Designing a minibinder for an HxlR family regulator

The target is an HxlR family transcriptional regulator from Desulfovibrionaceae, or possibly one domain of it.

Target sequence: MLRVCAMKRLAGKEYHCFYELALDLVGGKWKPIILYHLALCGRLRFGELRRTISAVSERMLARQLKELEADGLILREAHAEVPPRVDYTLTPIGRKIIPALLALRRFGMDYEDFLGGRDLFASDEYESREDPVVVDGVVEMPKDRGACCGADRGTGGEAD

Starting minibinder: MSREELRDIAIDLVFYYDQYHDNYQEITKDEFREFISKFDKELLEKEYFDELFEFFKEFAELLA

In silico complex, binder last:
Amino acid sequence: MLRVCAMKRLAGKEYHCFYELALDLVGGKWKPIILYHLALCGRLRFGELRRTISAVSERMLARQLKELEADGLILREAHAEVPPRVDYTLTPIGRKIIPALLALRRFGMDYEDFLGGRDLFASDEYESREDPVVVDGVVEMPKDRGACCGADRGTGGEAD
Amino acid sequence: MSREELRDIAIDLVFYYDQYHDNYQEITKDEFREFISKFDKELLEKEYFDELFEFFKEFAELLA
Repeated sequence: MLRVCAMKRLAGKEYHCFYELALDLVGGKWKPIILYHLALCGRLRFGELRRTISAVSERMLARQLKELEADGLILREAHAEVPPRVDYTLTPIGRKIIPALLALRRFGMDYEDFLGGRDLFASDEYESREDPVVVDGVVEMPKDRGACCGADRGTGGEAD
Repeated sequence: MSREELRDIAIDLVFYYDQYHDNYQEITKDEFREFISKFDKELLEKEYFDELFEFFKEFAELLA
């Protein structure tokens, strides 16, 4: 199913290199950020993503999620629980971009150091400079950083 | 139930309905009531239902 949807979207497109293909799939301002937070939190609802990525509008977030789903990078799971719940998670192919996104994030830290440590971030409490850790295919942040917004039940299966 | 929690539920219901139907933007109040009745009768209570439906329609319209 995931491959069939992605093949339909890509039909008739011509790419000149793998970098062009990858950027068509995960490029732009919001898709890397969405994928990073799904890796960090494991599974998130739309509202949780919206609150975590406070700068994105709901219309843009919905569009980005629809494109990521159509390309087979995320999975939308509808759960008939009480009340009903819809979660977004990474697919196996979607997880393959995460190392590159971590490296991109590392470059952001390096660039801030290049500028002499100038504080470029809107919140003074934190963008963490610690590298996330991959545990059993799940990205994990250090404990003393704030938890994922509204995700304490769905954080990558980490049980406490 | 807070207004934020009710809105999160409404948004999830849009995506849930969309998974099985192609016309969530055209759902009537009666169709919505029948849809909700399959999951959570508490949401049918007058306290929640009208606001839930308004959130559902508002978000569905935003996606149009």

All structures and binding effects described here are inferred by computation, not observed in experiments.

Step 1. What do the binder mutations F15M, F39S and L62Y together do to predicted affinity for the target?

Result: They reduce it sharply, so the starting design remains the incumbent, the best design so far. In the binder's first helix, M15 keeps the contacts F15 made with target F46, R76 and V86. The small loop residue S39 still meets target P84 but no longer A80. In the third helix, Y62 lies against target E58 and R59 but lacks the leucine's backbone hydrogen bond to R59. Any of these changes could contribute.

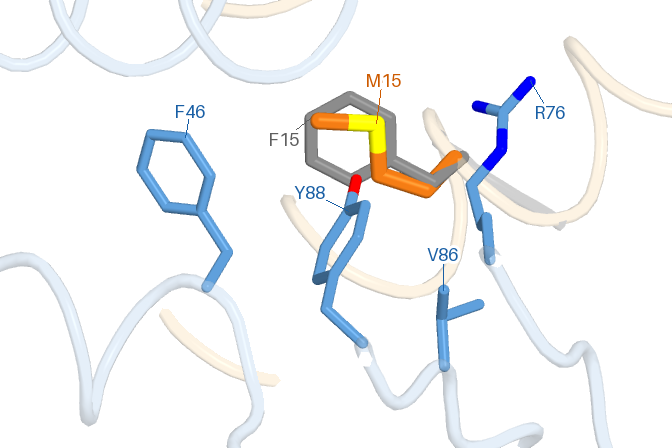
F15M with target F46, R76, V86 and Y88, showing the old side chain in gray, the new one in orange and target residues in blue. In every panel, a dashed line is a polar contact in that particular model; the description keeps to bonds found in a majority of the models.

Step 2. What is the impact of F15M, Y20W and A64D on computed binding strength?

Result: It decreases, and the incumbent stays. Binder M15 forms a backbone hydrogen bond with target R76 but stops packing against it. At the binder's C-terminus, D64 loses the backbone hydrogen bond A64 made with target R59. Position 20 has no lasting target contact as either residue. The individual costs cannot be separated.

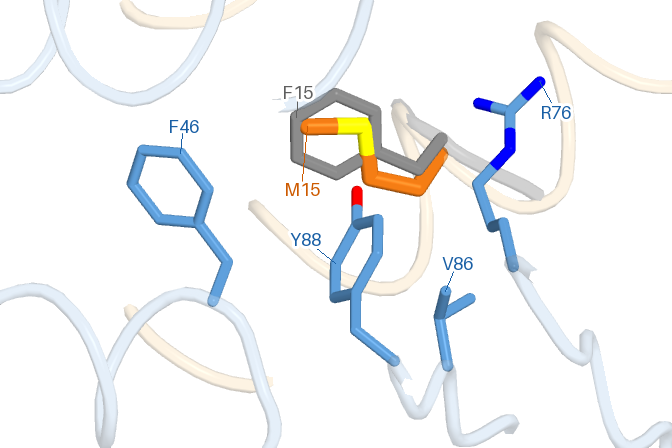
F15M with target F46, R76, V86 and Y88.

Step 3. Should I expect D12E, L13A and K29E to boost binding?

Result: No, expect a steep decline, so none is kept. Binder D12 forms a salt bridge with target R45, rests against R85 and V86, and hydrogen-bonds to the V86 backbone. The longer E12 keeps both polar links but loses that packing on R85 and V86. Binder A13 only grazes target P84, which leucine covered, and position 29 stays out of contact. A looser fit along the first helix is a plausible cause.

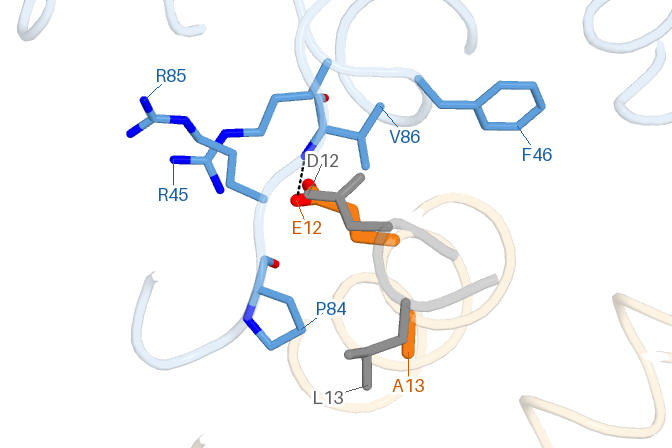
D12E and L13A with target R45, F46, P84, R85 and V86.

Step 4. How would modelled binding shift if the binder took on L62Y alone?

Result: It would likely weaken greatly, and the leucine stays. Binder Y62 still touches target R59 but loses the backbone hydrogen bond to it and the packing against E58. Elsewhere, binder F39 slips off target A80. The larger ring seems to fit poorly against this target helix, and it could account for much of the loss in step 1.

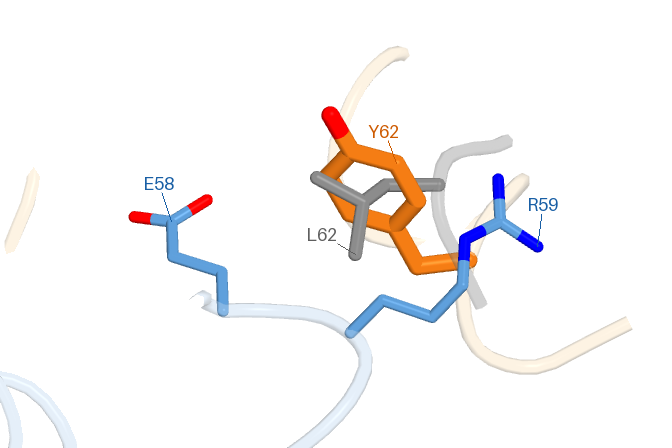
L62Y with target E58 and R59.

Step 5. Does F59M raise predicted binding?

Result: It doesn't; it lowers it, and the mutation is dropped. Binder F59, in the third helix, lies against both target F46 and E58, whereas methionine reaches only F46. A broad, rigid ring probably fills this space better than a slim, flexible chain. A new contact between binder Q19 and target A78 does not make up the difference.

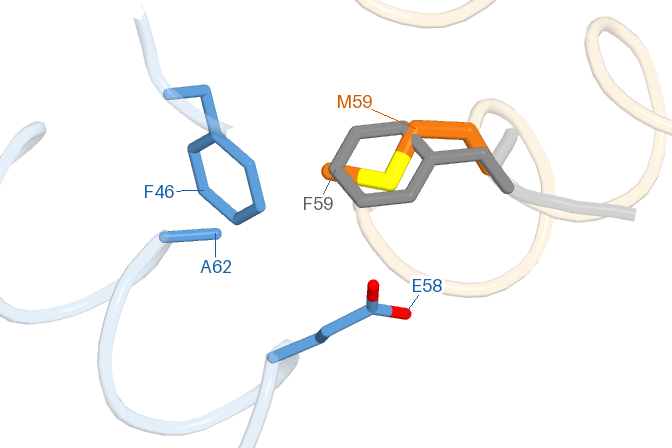
F59M with target F46, E58 and A62.

Step 6. Relative to the incumbent, would D8R, F15V and Y20L be expected to raise or lower binding?

Result: Lower it, most likely by a lot, so the incumbent stands. The complex can no longer be modelled reliably, leaving only the old contacts to reason from. D8R puts a positive charge where the binder had a salt bridge with target R51. F15V shrinks a side chain that spanned target F46, R76 and V86. Either could be damaging, while binder Y20 had no stable contact to lose.

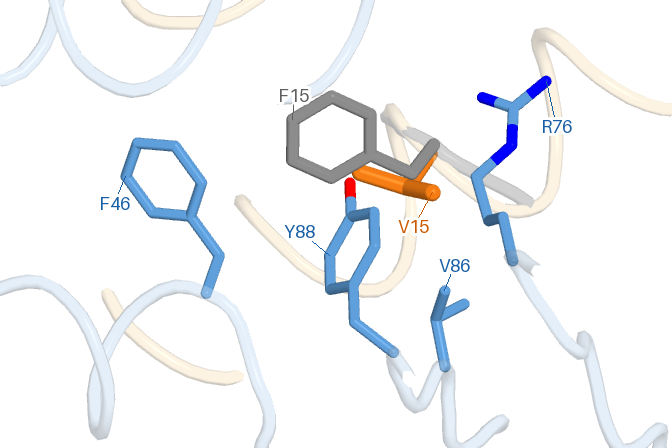
F15V with target F46, R76, V86 and Y88.

Step 7. What does E4D do to predicted affinity?

Result: It leaves it about the same, and the mutation is not adopted. Binder E4, early in the first helix, leans on target R51 and forms a salt bridge with it. The shorter aspartate does neither. This pairing appears dispensable, perhaps because binder D8 also pairs with R51.

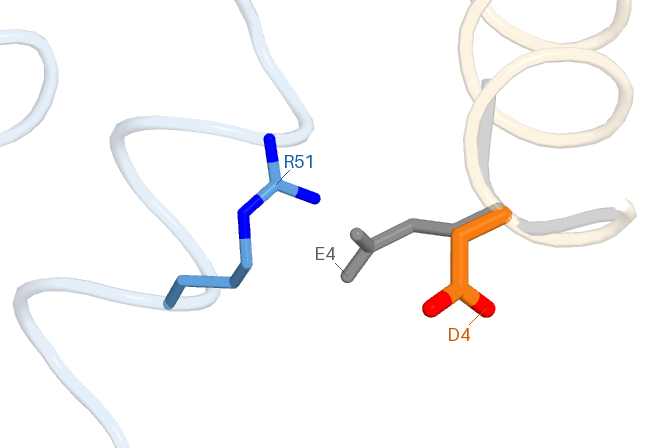
E4D with target R51.

Step 8. What is the impact of I9R, D12N and L62R on computed binding strength?

Result: It decreases greatly, and all three are discarded. No dependable binding arrangement emerges. I9R replaces a hydrophobic contact on target P83 with a charged side chain, D12N removes the charge that paired with target R45, and L62R puts an arginine beside target R59. Each is chemically unpromising, but none can be singled out.

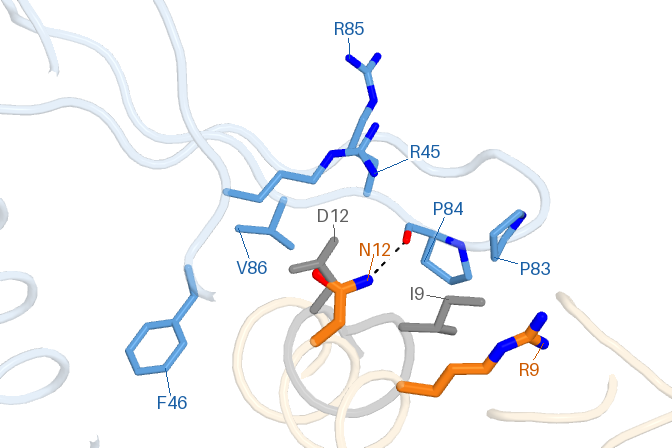
D12N and I9R with target R45, F46, P83, P84, R85 and V86.

Step 9. Should I expect L43F to boost binding?

Result: Yes, a boost is likely, and this design becomes the incumbent. Direct contacts do not explain it: binder L43, in the third helix, only brushes target P83, and F43 has no persistent target contact. Further along that helix, binder L63 now settles against target A62. The phenylalanine may help by adjusting the binder's own packing.

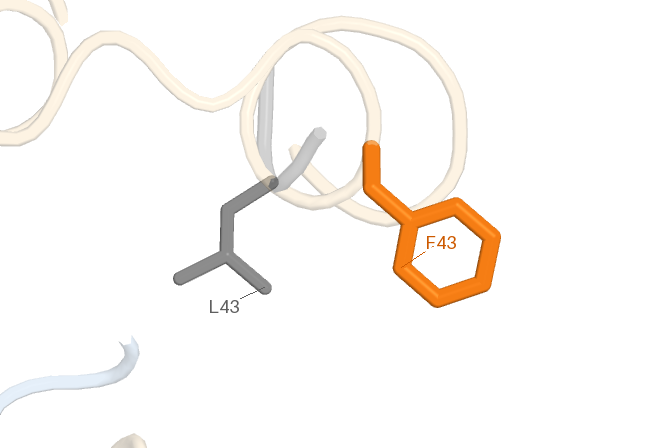
L43F, with the old binder laid onto the new pose and no target residue near enough to draw.

Step 10. How would modelled binding shift if the binder took on D12A?

Result: It would likely weaken drastically, so D12 stays. With alanine, the binder has no reliable placement on the target. A methyl group can supply neither the salt bridge to target R45 nor the hydrogen bond to the V86 backbone. This single mutation suggests that D12 is an anchor, consistent with the losses in the designs carrying E12 and N12.

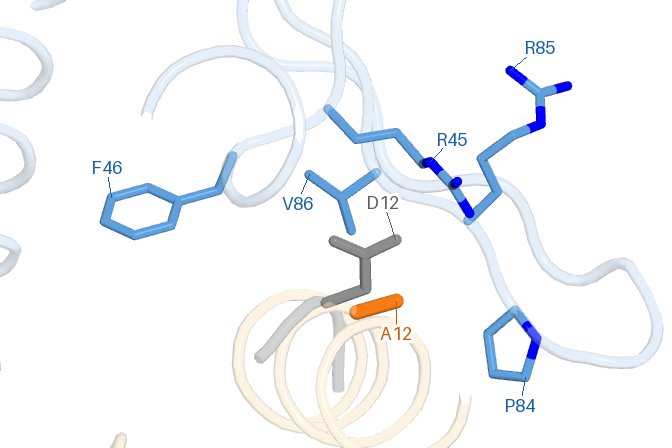
D12A with target R45, F46, P84, R85 and V86.

Step 11. Does I11S raise predicted binding?

Result: It doesn't; it lowers it severely, and the incumbent holds. Binder I11, in the first helix, sits against the ring of target F46, which serine hardly reaches. A small polar side chain probably leaves this hydrophobic surface poorly covered.

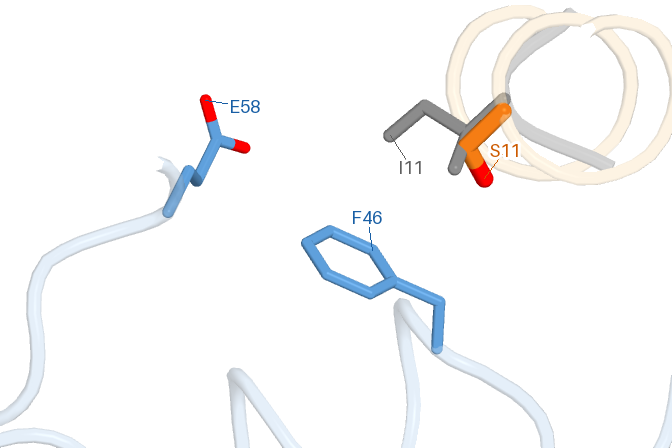
I11S with target F46 and E58.

Step 12. Relative to the incumbent, would K41R be expected to raise or lower binding?

Result: Neither; it would likely leave binding about the same, and K41 is retained. The mutation preserves the charge of a binder loop residue that makes no consistent target contact in either design. A backbone hydrogen bond appears between binder F15 and target R76, without evident benefit.

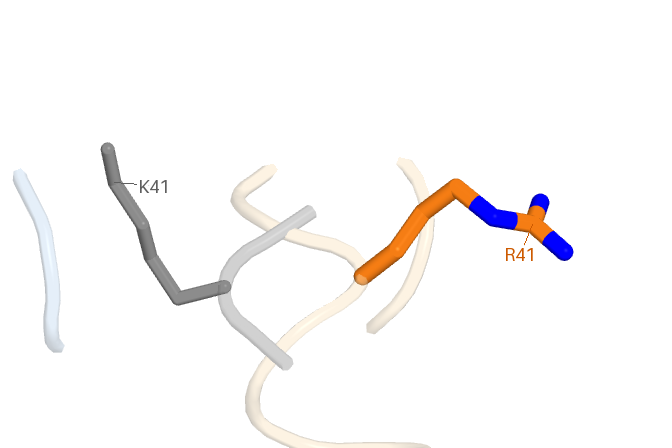
K41R, with the old binder laid onto the new pose and no target residue near enough to draw.

Step 13. What does L63K do to predicted affinity?

Result: It reduces it substantially, so the leucine remains. Binder L63 rests on target A62. Lysine gives up that hydrophobic contact and brings a positive charge near target R76, while binder Y16 loses touch with target V86. Lost packing and charge repulsion probably both matter.

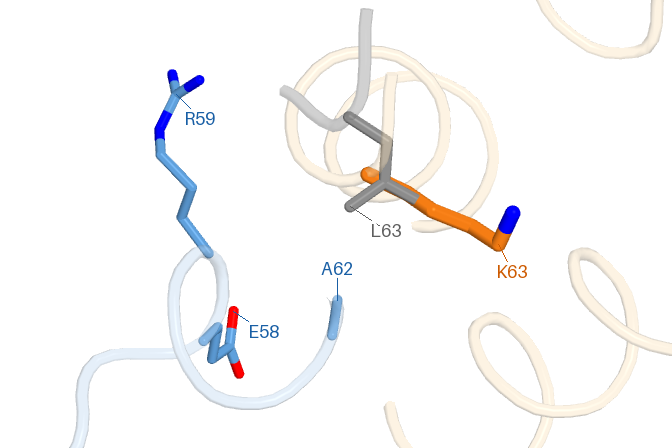
L63K with target E58, R59 and A62.

Step 14. What is the impact of E4G, L13M and F15W on computed binding strength?

Result: It increases, and all three mutations enter the new incumbent. Binder W15 keeps the contacts with target F46, R76 and V86, extends to A62 and K66, and makes a backbone hydrogen bond with R76. Binder D18 also gains a salt bridge to target K66, although binder L62 no longer packs against target R59. M13 covers target P84 as leucine did, and G4 gives up target R51. The larger ring of tryptophan is the likeliest source of the gain, but it is not tested alone.

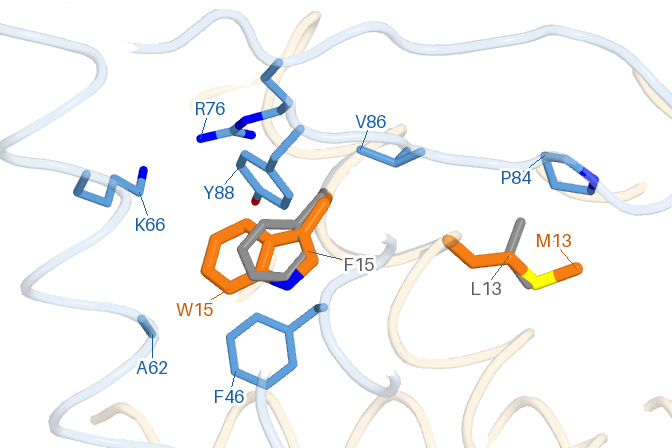
F15W and L13M with target F46, A62, K66, R76, P84, V86 and Y88.

Step 15. Should I expect R7H, L62E and L63Y to boost binding?

Result: No, expect a large decline, and the incumbent is unchanged. Binder R7 forms a salt bridge with target E58, which H7 scarcely contacts. Binder E62 then places a negative charge near that same glutamate. Y63 touches target K66 as well as A62, but binder D12 loses its hydrogen bond to the target V86 backbone. The poorer charge match around E58 is a reasonable suspect.

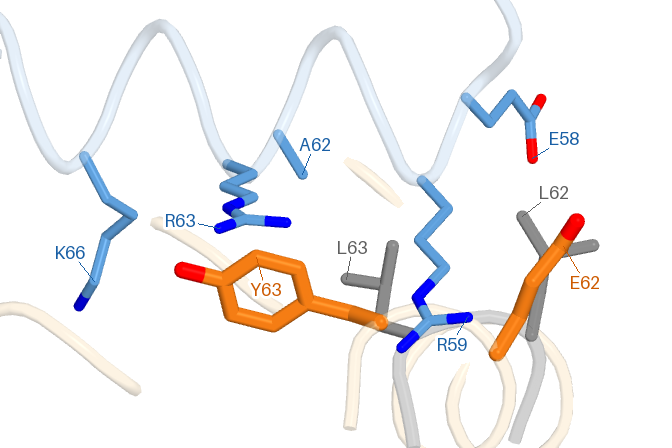
L63Y and L62E with target E58, R59, A62, R63 and K66.

Step 16. How would modelled binding shift if the binder took on F39Y?

Result: It would likely weaken, so F39 stays. Binder Y39 keeps the contacts with target A80 and P84 and adds V82, so the contacts alone do not explain the decline. The added hydroxyl may be poorly accommodated against this largely nonpolar stretch of target loop.

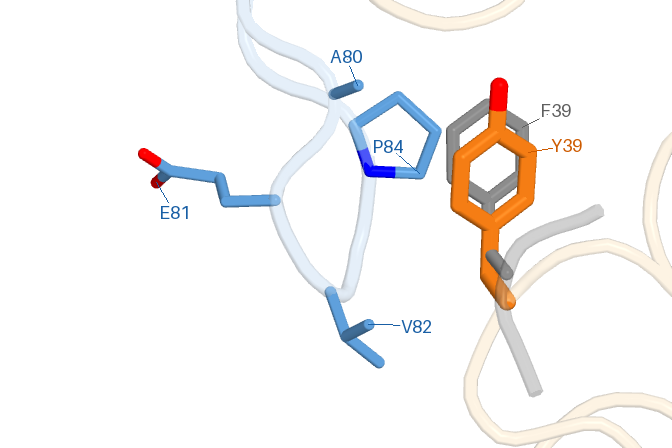
F39Y with target A80, E81, V82 and P84.

Step 17. Does M13L raise predicted binding?

Result: It doesn't; binding is essentially flat, and M13 is retained. Both binder side chains lie against target P84. This reversal suggests that L13M contributed little in step 14, leaving F15W and E4G as the candidates for that gain.

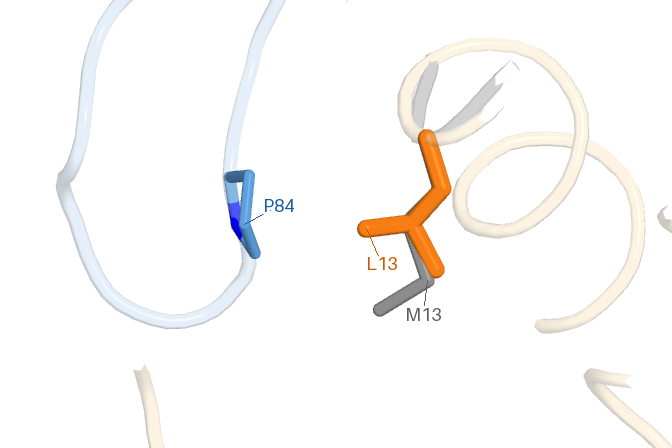
M13L with target P84.

The best design is the incumbent from step 14, carrying E4G, L13M, F15W and L43F. It is predicted to bind far better than the starting design, and its interface is modelled with confidence.

Final sequence: MSRGELRDIAIDMVWYYDQYHDNYQEITKDEFREFISKFDKEFLEKEYFDELFEFFKEFAELLA

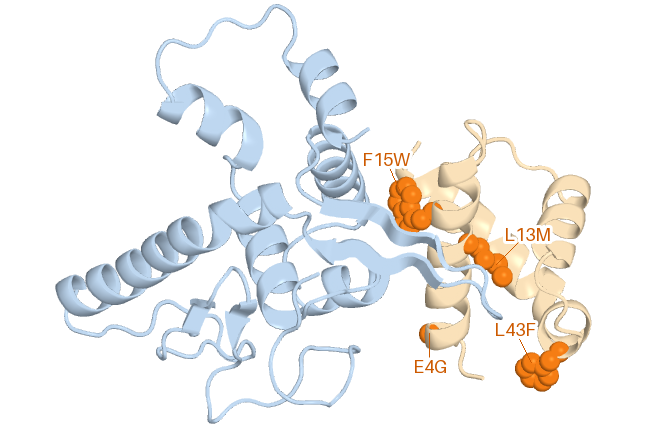
The whole final complex, with the target in pale blue, the binder in pale orange and side chains that differ from the start as orange spheres.

The predictions favor a binder that covers target F46 and the nearby strand and loop surface with hydrophobic side chains. Isoleucine at binder position 11 and phenylalanine at 59 suit F46. A large aromatic at 15, tryptophan in the best design, reaches from there to target A62, K66, R76 and V86. Binder I9, Y16, F39 and either methionine or leucine at 13 cover the target's stretch from A78 to P84. Leucines at binder positions 62 and 63 fit the target helix bearing E58 and A62, and phenylalanine at 43 seems to help indirectly.

Among polar contacts, the predictions most clearly favor aspartate at binder position 12, facing target R45 and the V86 backbone. The best design also pairs binder R7 with target E58, D8 with R51, and D18 with K66 and R76, though none of these is tested alone. Binder position 4 appears tolerant, and 41 accepts lysine or arginine.

The predictions argue against removing the acid at binder position 12, a small polar residue at 11, methionine at 59, tyrosine at 39 or 62, and lysine at 63. More tentatively, they also disfavor placing like charges beside target R51, E58 or R59.